This site on a HIT domain-containing protein from the Parcubacteria group poses a mixed chemical problem. A binder has to accommodate arginine and lysine side chains and exposed loop backbone, right beside a strand rich in hydrophobic residues.

Target: MKKKPLVEMSHARVSAQKKRMAECQRLNVCPLCWENLEEWHNAPVIKKGKFWVITENDYPYKGSLHHYLAIYKEHISSIAELKKGASEELFSLFSRFCAEKKIEGASILLRFGEMDYTGASISHLHAHIISGASKKKIENSVKFPDSFIISVLGYKTPE

Starting design, a 93-residue minibinder: MSSLLDLIEENESKILMVDASYYRDGDNVSADANIQFLNGKQLLIEGKNSDWTGYVYDDASDAEPDSVIKSKIDKEKQGDELKAFFKAVFKLV

Backbone model:
Amino acid sequence: MKKKPLVEMSHARVSAQKKRMAECQRLNVCPLCWENLEEWHNAPVIKKGKFWVITENDYPYKGSLHHYLAIYKEHISSIAELKKGASEELFSLFSRFCAEKKIEGASILLRFGEMDYTGASISHLHAHIISGASKKKIENSVKFPDSFIISVLGYKTPE
Amino acid sequence: MSSLLDLIEENESKILMVDASYYRDGDNVSADANIQFLNGKQLLIEGKNSDWTGYVYDDASDAEPDSVIKSKIDKEKQGDELKAFFKAVFKLV
Repeated sequence: MKKKPLVEMSHARVSAQKKRMAECQRLNVCPLCWENLEEWHNAPVIKKGKFWVITENDYPYKGSLHHYLAIYKEHISSIAELKKGASEELFSLFSRFCAEKKIEGASILLRFGEMDYTGASISHLHAHIISGASKKKIENSVKFPDSFIISVLGYKTPE
Repeated sequence: MSSLLDLIEENESKILMVDASYYRDGDNVSADANIQFLNGKQLLIEGKNSDWTGYVYDDASDAEPDSVIKSKIDKEKQGDELKAFFKAVFKLV
């Protein structure tokens, strides 16, 4: 059976991330697996649940105020493989975490399945919480449209 | 900011994808951008205020860049110098 890739280096945003991912692939080490996380992920674990752990993203998007990851403890790449109770825990953890950090609004991005469809850099299932500036603060002090965060959600089908 | 977007638009026929964050608050400017081209090349642009780097990969799957352009941007000439920096980097792809 073919081994699924651990990383897709072409999807990295920064050269340091790309080098880290290449090393992980060369050594056949998943950087987000629970047993490897302390060695390969720089930010410490902030919250620990039964199924998920929360940490800061080592490579946060520029302009974000908050960028956290919830990393599934088991190595899976599909949401169909989530154990019973895992999805409930994810939203409960995110809700409590956002309340603690006083995050008034955010986006959750959970890419799953084949990385070629989603633009994800690492196959091990993880969810992002990304929060930026209030639109009102931007409209009052920043020339439109000078501040944005762009990410790939998917690729257009050919016409 | 507009100069990076301008260069992306000028080169759109050669571009496969863009995944980027750009931030400007007065004189504070930063970015990280992943731009992949139809010819298989990749450009990673990283910068904060005066310090900017462009990494050119002849193949997007390569771990190491084939060219690196670094620039120290004069704060008083930021617009012109960033425009020149982006132009220099895009010439390599």

All structures and binding effects here are computed estimates that still need testing at the bench.

At the start, the binder's first strand lies near target Arg13, Tyr61, Lys62 and Asp146, while its other strands meet the stretch from target Ser10 to Lys18. Every replacement is made in the binder and judged against the reference, meaning the best design so far.

## Round 1

For E12R+S61K, the predicted outcome is a gain of affinity. Binder position 12, in the first helix, has no lasting target contact either way, and loop position 61 only grazes target Met9. The first strand gains hydrogen bonds to target Arg13 and Lys62, but neither replacement can be credited alone. Both carry forward.

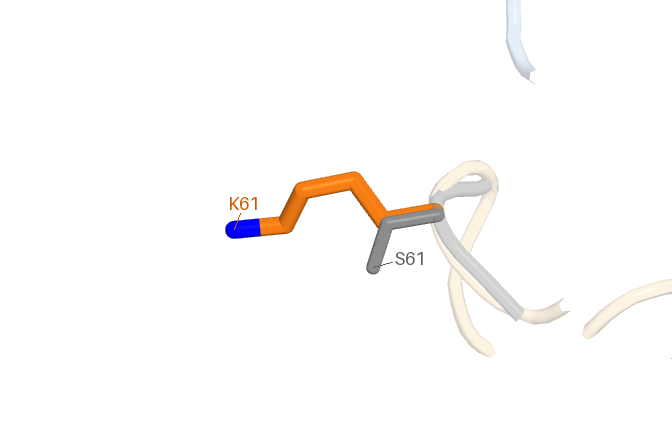
S61K, with the old side chain gray and the new one orange; target residues, blue in close-ups, are too distant to appear here. In every panel, a dashed line is a polar contact in that particular model; some don't hold up in repeat predictions, and the text doesn't count them.

## Round 2

Predicted binding worsens with S21V. In the first strand, binder Ser21 hydrogen-bonds to target Arg13 and the Lys62 backbone. Valine rests against target Tyr61, Lys62 and Ile149 but makes neither bond, and binder Asp19 loses its salt bridge to target Arg13. The hydroxyl seems worth more than the added nonpolar surface, and serine stays.

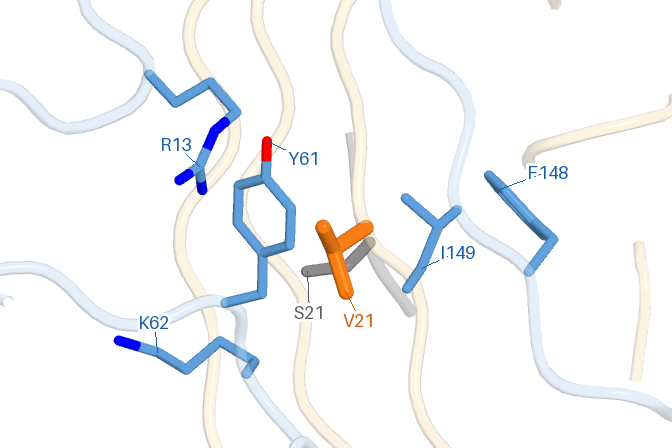
S21V with target Arg13, Tyr61, Lys62 and Ile149.

## Round 3

Modelled affinity after D62R stands above that of the reference. This loop residue hydrogen-bonds to target Lys18 through its backbone, which arginine preserves. Elsewhere, the first strand trades polar contacts with target Arg13 for contacts with target Tyr61. None of this clearly explains the gain, but D62R joins the reference.

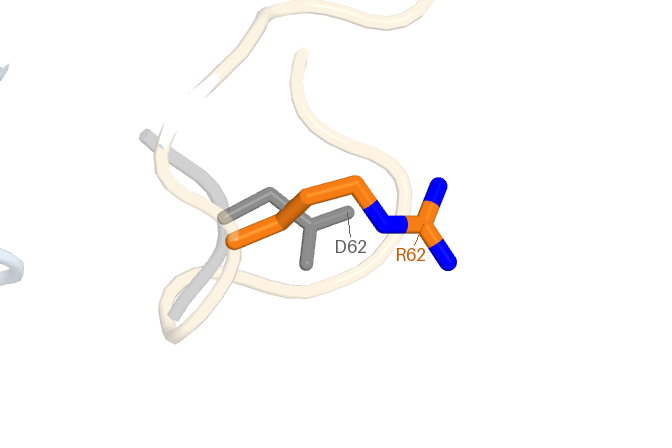
D62R, with no target residue near enough to draw.

## Round 4

Under N49D, computed affinity moves downward. Neither side chain at this loop position engages the target steadily. Binder Asp19 regains its salt bridge to target Arg13 and lets go of target Tyr61, so the cause may be indirect. The reference keeps Asn49.

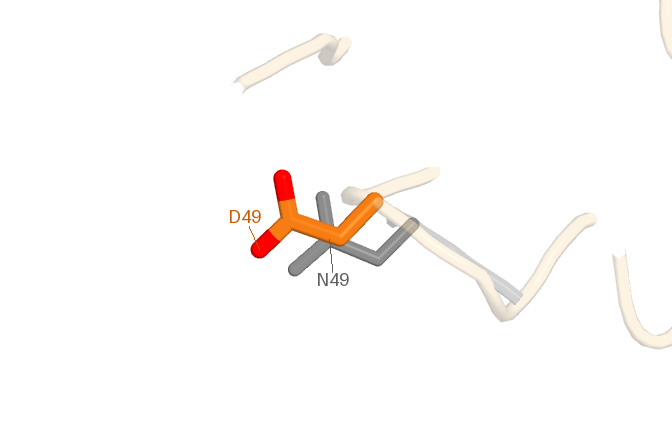
N49D, with no target residue in drawing range.

## Round 5

N34H appears strongly detrimental to predicted binding. Binder Asn34, in the second strand, hydrogen-bonds to the backbone of target Ser10 and Ala12. Histidine keeps those bonds and the contact with target Arg13, but leans on target His11 instead of Ala12. The larger ring may fit this loop poorly even with the bonds intact, and it is dropped.

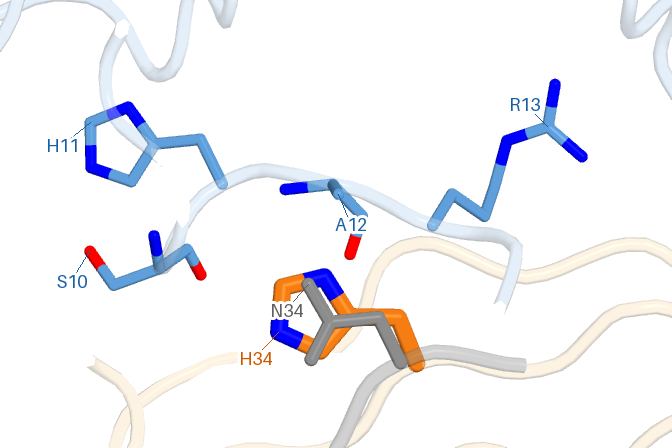
N34H with target Ser10, His11, Ala12 and Arg13.

## Round 6

According to the structural model, K48E increases binding to the target. This third-strand position makes no stable contact before or after, although binder Asp19 recovers its salt bridge to target Arg13 and binder Asp32 settles against the same arginine. One plausible inference is that the charge reversal suits this basic site at a distance. K48E carries forward.

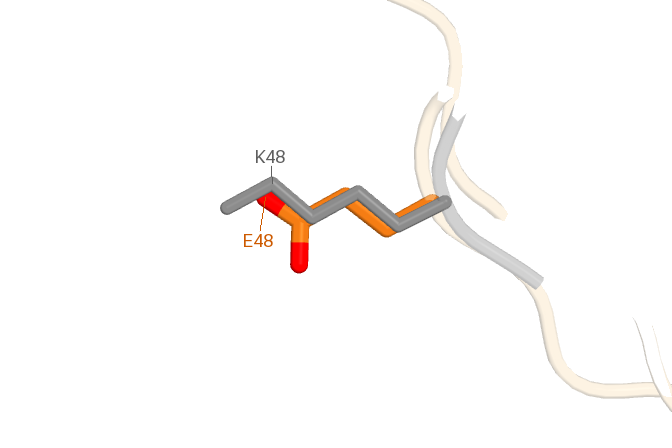
K48E, with no target residue close enough to show.

## Round 7

For L44A, the prediction is a loss of affinity. Binder Leu44, in the third strand, lies against target Arg13 and Ser15, and alanine is too short to maintain either contact. New hydrogen bonds from binder Glu46 and Tyr55 to target Ser15 apparently do not compensate. Leucine stays.

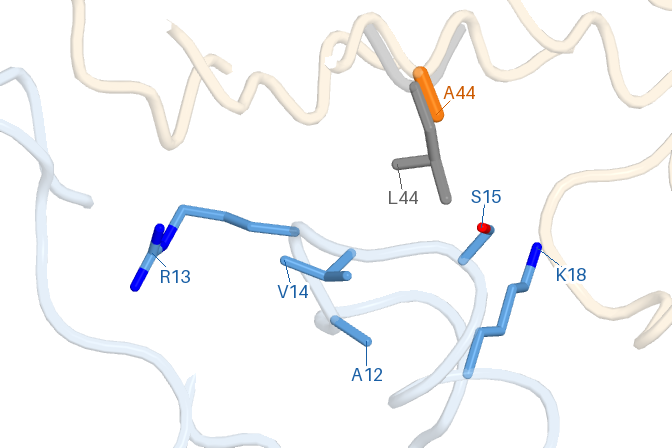
L44A with target Arg13, Val14 and Ser15.

## Round 8

Modelled binding worsens sharply with Y57Q. Binder Tyr57, in the fourth strand, rests against target Lys18, whereas glutamine hardly reaches it. An aromatic ring offers a broad surface for lysine's methylene chain, and losing that surface is the likely cost. The reference is unchanged.

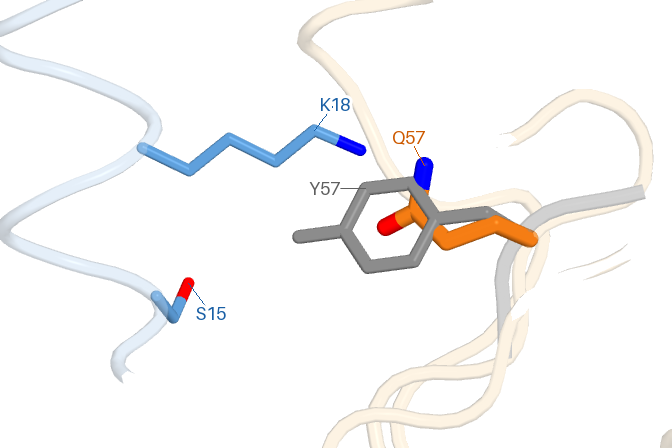
Y57Q with target Ser15 and Lys18.

## Round 9

Predicted affinity after Y57D stands far below that of the reference. Aspartate does form a salt bridge with target Lys18, but gives up the ring's packing. Charged groups pay to shed water when they pair, which may be why this bridge is a poor substitute. Tyrosine remains.

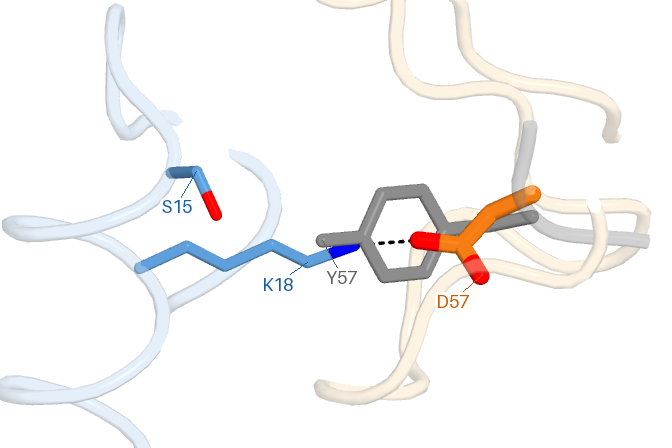
Y57D beside target Ser15 and Lys18.

## Round 10

Under A31W, expected affinity drops steeply. Alanine and tryptophan alike only brush target Lys62 from the second strand, so the direct contact explains little. Binder Leu4 comes away from target Phe148, and binder Asp32 stops packing against target Arg13, suggesting that the bulk disturbs the binder's shape or seating. Alanine is retained.

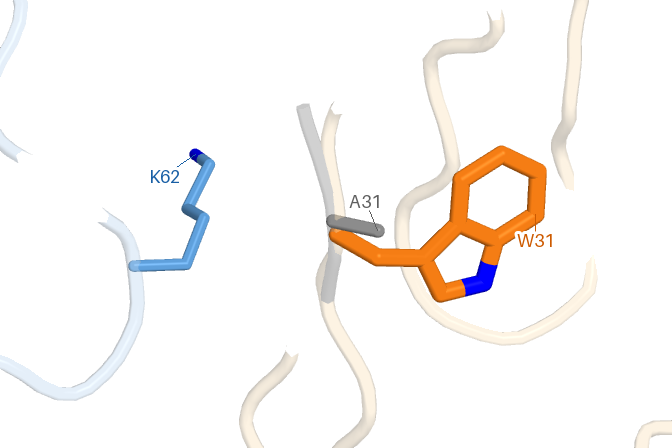
A31W with target Lys62.

## Round 11

L44P appears severely detrimental to modelled binding. Leucine meets target Arg13 and Ser15, but the proline variant yields no reliable bound arrangement to compare. Proline lacks a backbone NH and restricts backbone angles, so it probably disrupts the third strand. It is discarded.

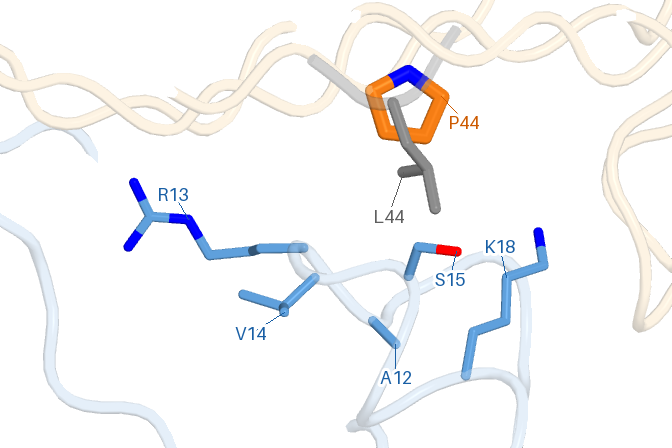
L44P with target Arg13, Val14 and Ser15.

## Round 12

According to the model, S21Q+Y22K greatly decreases binding. Binder Gln21 hydrogen-bonds to the backbone of target Ile150, where serine bonds to that of target Lys62. Binder Lys22 still touches target Asp146 but loses tyrosine's packing and backbone pairing with target Phe148. Weakened strand pairing is a reasonable suspect, though the two effects cannot be separated. Neither replacement is kept.

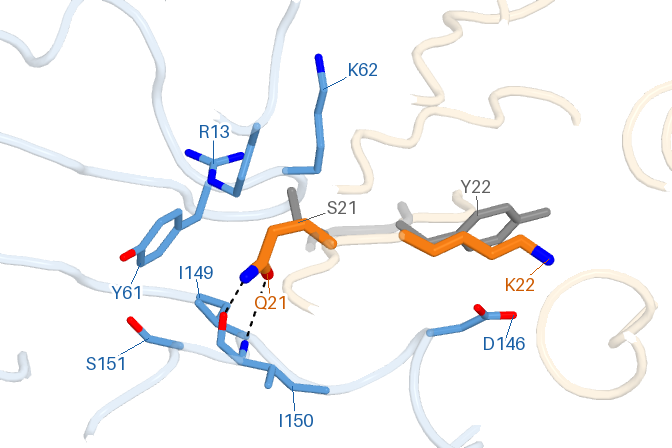
S21Q+Y22K with target Tyr61, Lys62, Asp146 and Ile150.

## Round 13

For L4M+L44Y, the computed outcome is a large loss of affinity. In the first helix, methionine only skims target Phe148, which binder Leu4 sits against. Binder Tyr44 reaches further than leucine, touching target Ala12 through Ser15 and Lys18 and hydrogen-bonding to the Ala12 backbone. That wider footprint does not rescue the pair, and either replacement could be responsible. Both leucines stay.

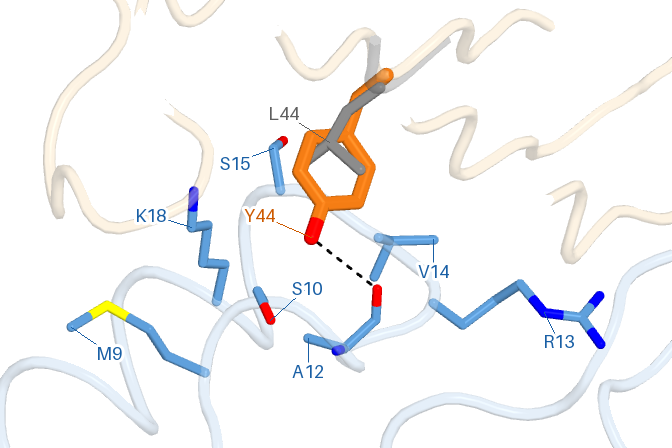
L44Y with target Ala12, Arg13, Val14, Ser15 and Lys18.

## Round 14

Binding is predicted to worsen with Y57W. Like tyrosine, tryptophan lies against target Lys18, while nearby binder Leu44 shifts from target Ser15 to Val14. The penalty is smaller than for glutamine or aspartate, consistent with a position that prefers an aromatic ring of tyrosine's size. The reference stands.

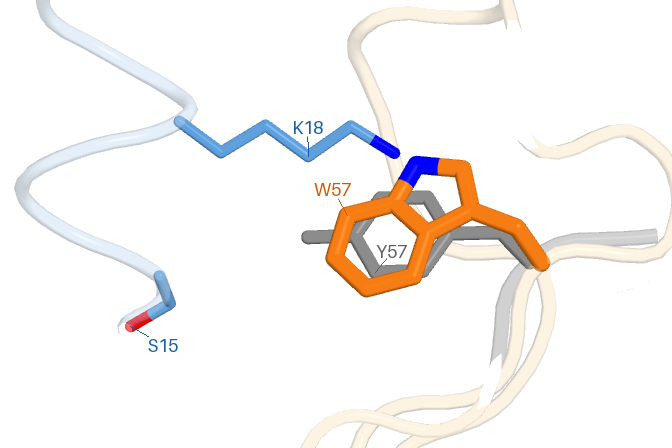
Y57W next to target Ser15 and Lys18.

## Round 15

Computed affinity after S13D+N49D is about level with that of the reference. Neither the helix position nor the loop position holds a target contact, before or after. N49D alone is unfavorable in round 4, but the difference could reflect S13D or the since-added K48E. The pair is not adopted.

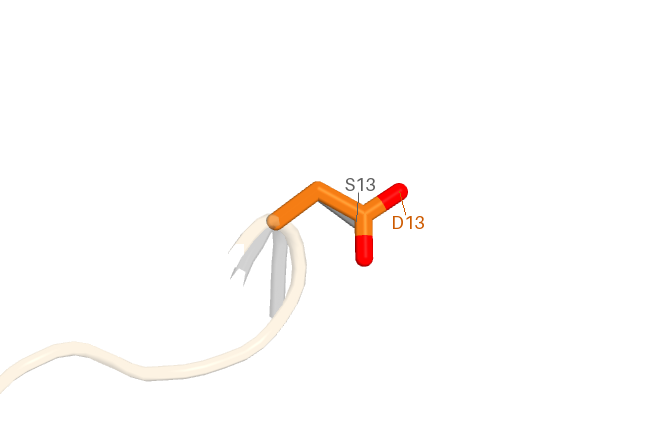
S13D, with no target residue near enough to appear.

## Round 16

Under A63D, predicted affinity moves far downward. Binder Ala63 sits in a loop, lightly touching target Met9, Lys18, Lys19 and Ala22. Aspartate presses against target Ala22 and forms a salt bridge with target Arg26, but binder Val18 and Asp19 lose target Ile150 and Tyr61, respectively. The local gain may pull the binder out of position. Alanine stays.

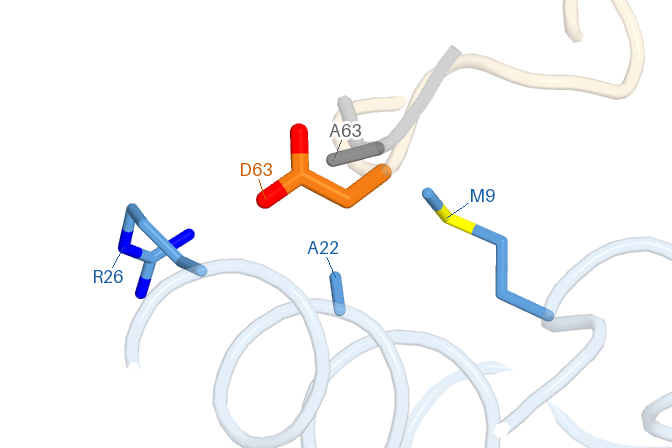
A63D with target Met9, Ala22 and Arg26.

## Round 17

E46W appears highly detrimental to computed binding. From the third strand, binder Glu46 contacts target Val14 and Ser15 and hydrogen-bonds to the Ser15 backbone. Tryptophan touches target Val14 and Lys62 but forfeits that bond, and contacts with target Phe148, Ile150 and Val152 are lost elsewhere. Both the missing acceptor and the added bulk may contribute. Glutamate is kept.

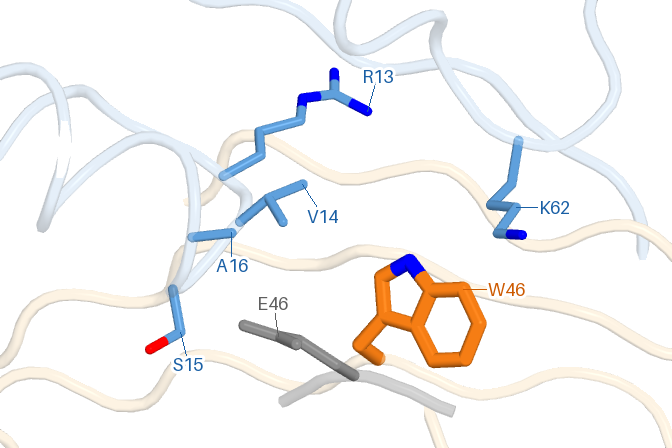
E46W with target Val14, Ser15 and Lys62.

## What this target wants

The best design overall is the reference from round 6, carrying E12R+K48E+S61K+D62R. It is predicted to bind far better than the start, with a confidently modelled interface.

Final design: MSSLLDLIEENRSKILMVDASYYRDGDNVSADANIQFLNGKQLLIEGENSDWTGYVYDDAKRAEPDSVIKSKIDKEKQGDELKAFFKAVFKLV

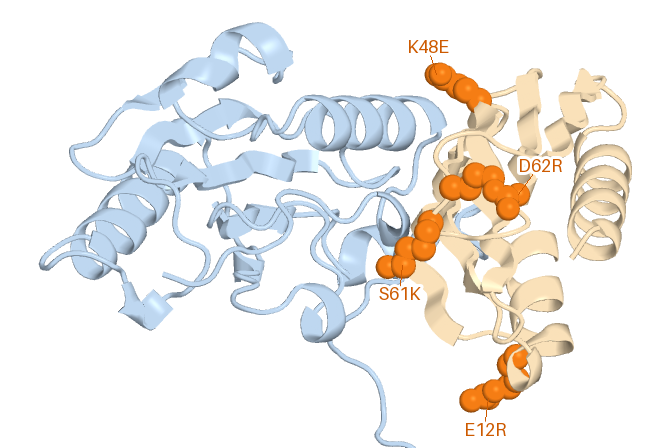
The final complex, with the target pale blue, the binder pale orange and side chains that differ from the start as orange spheres.

The predictions favor a binder whose first strand pairs with the target's, through backbone bonds from binder Ala20 and Tyr22 to target Ile150 and Phe148. Binder Leu4, Leu5, Met17 and Val18 add hydrophobic cover. Against the target's loops, compact polar side chains are preferred: binder Ser21 and Asn34 bond to exposed backbone, while binder Asp19 and Asp32 pair with target Arg13. Along target Arg13 to Lys18, the favored binder residues are Leu44 for packing, Glu46 as a hydrogen-bond acceptor and Tyr57 as an aromatic surface.

The models argue against extra bulk at binder positions 31, 34 and 46, alanine or proline at 44, and aspartate at 57 or 63, even when it forms a salt bridge. The predicted gains all come from charge changes at the rim or away from the interface, with the central side chains left as they are.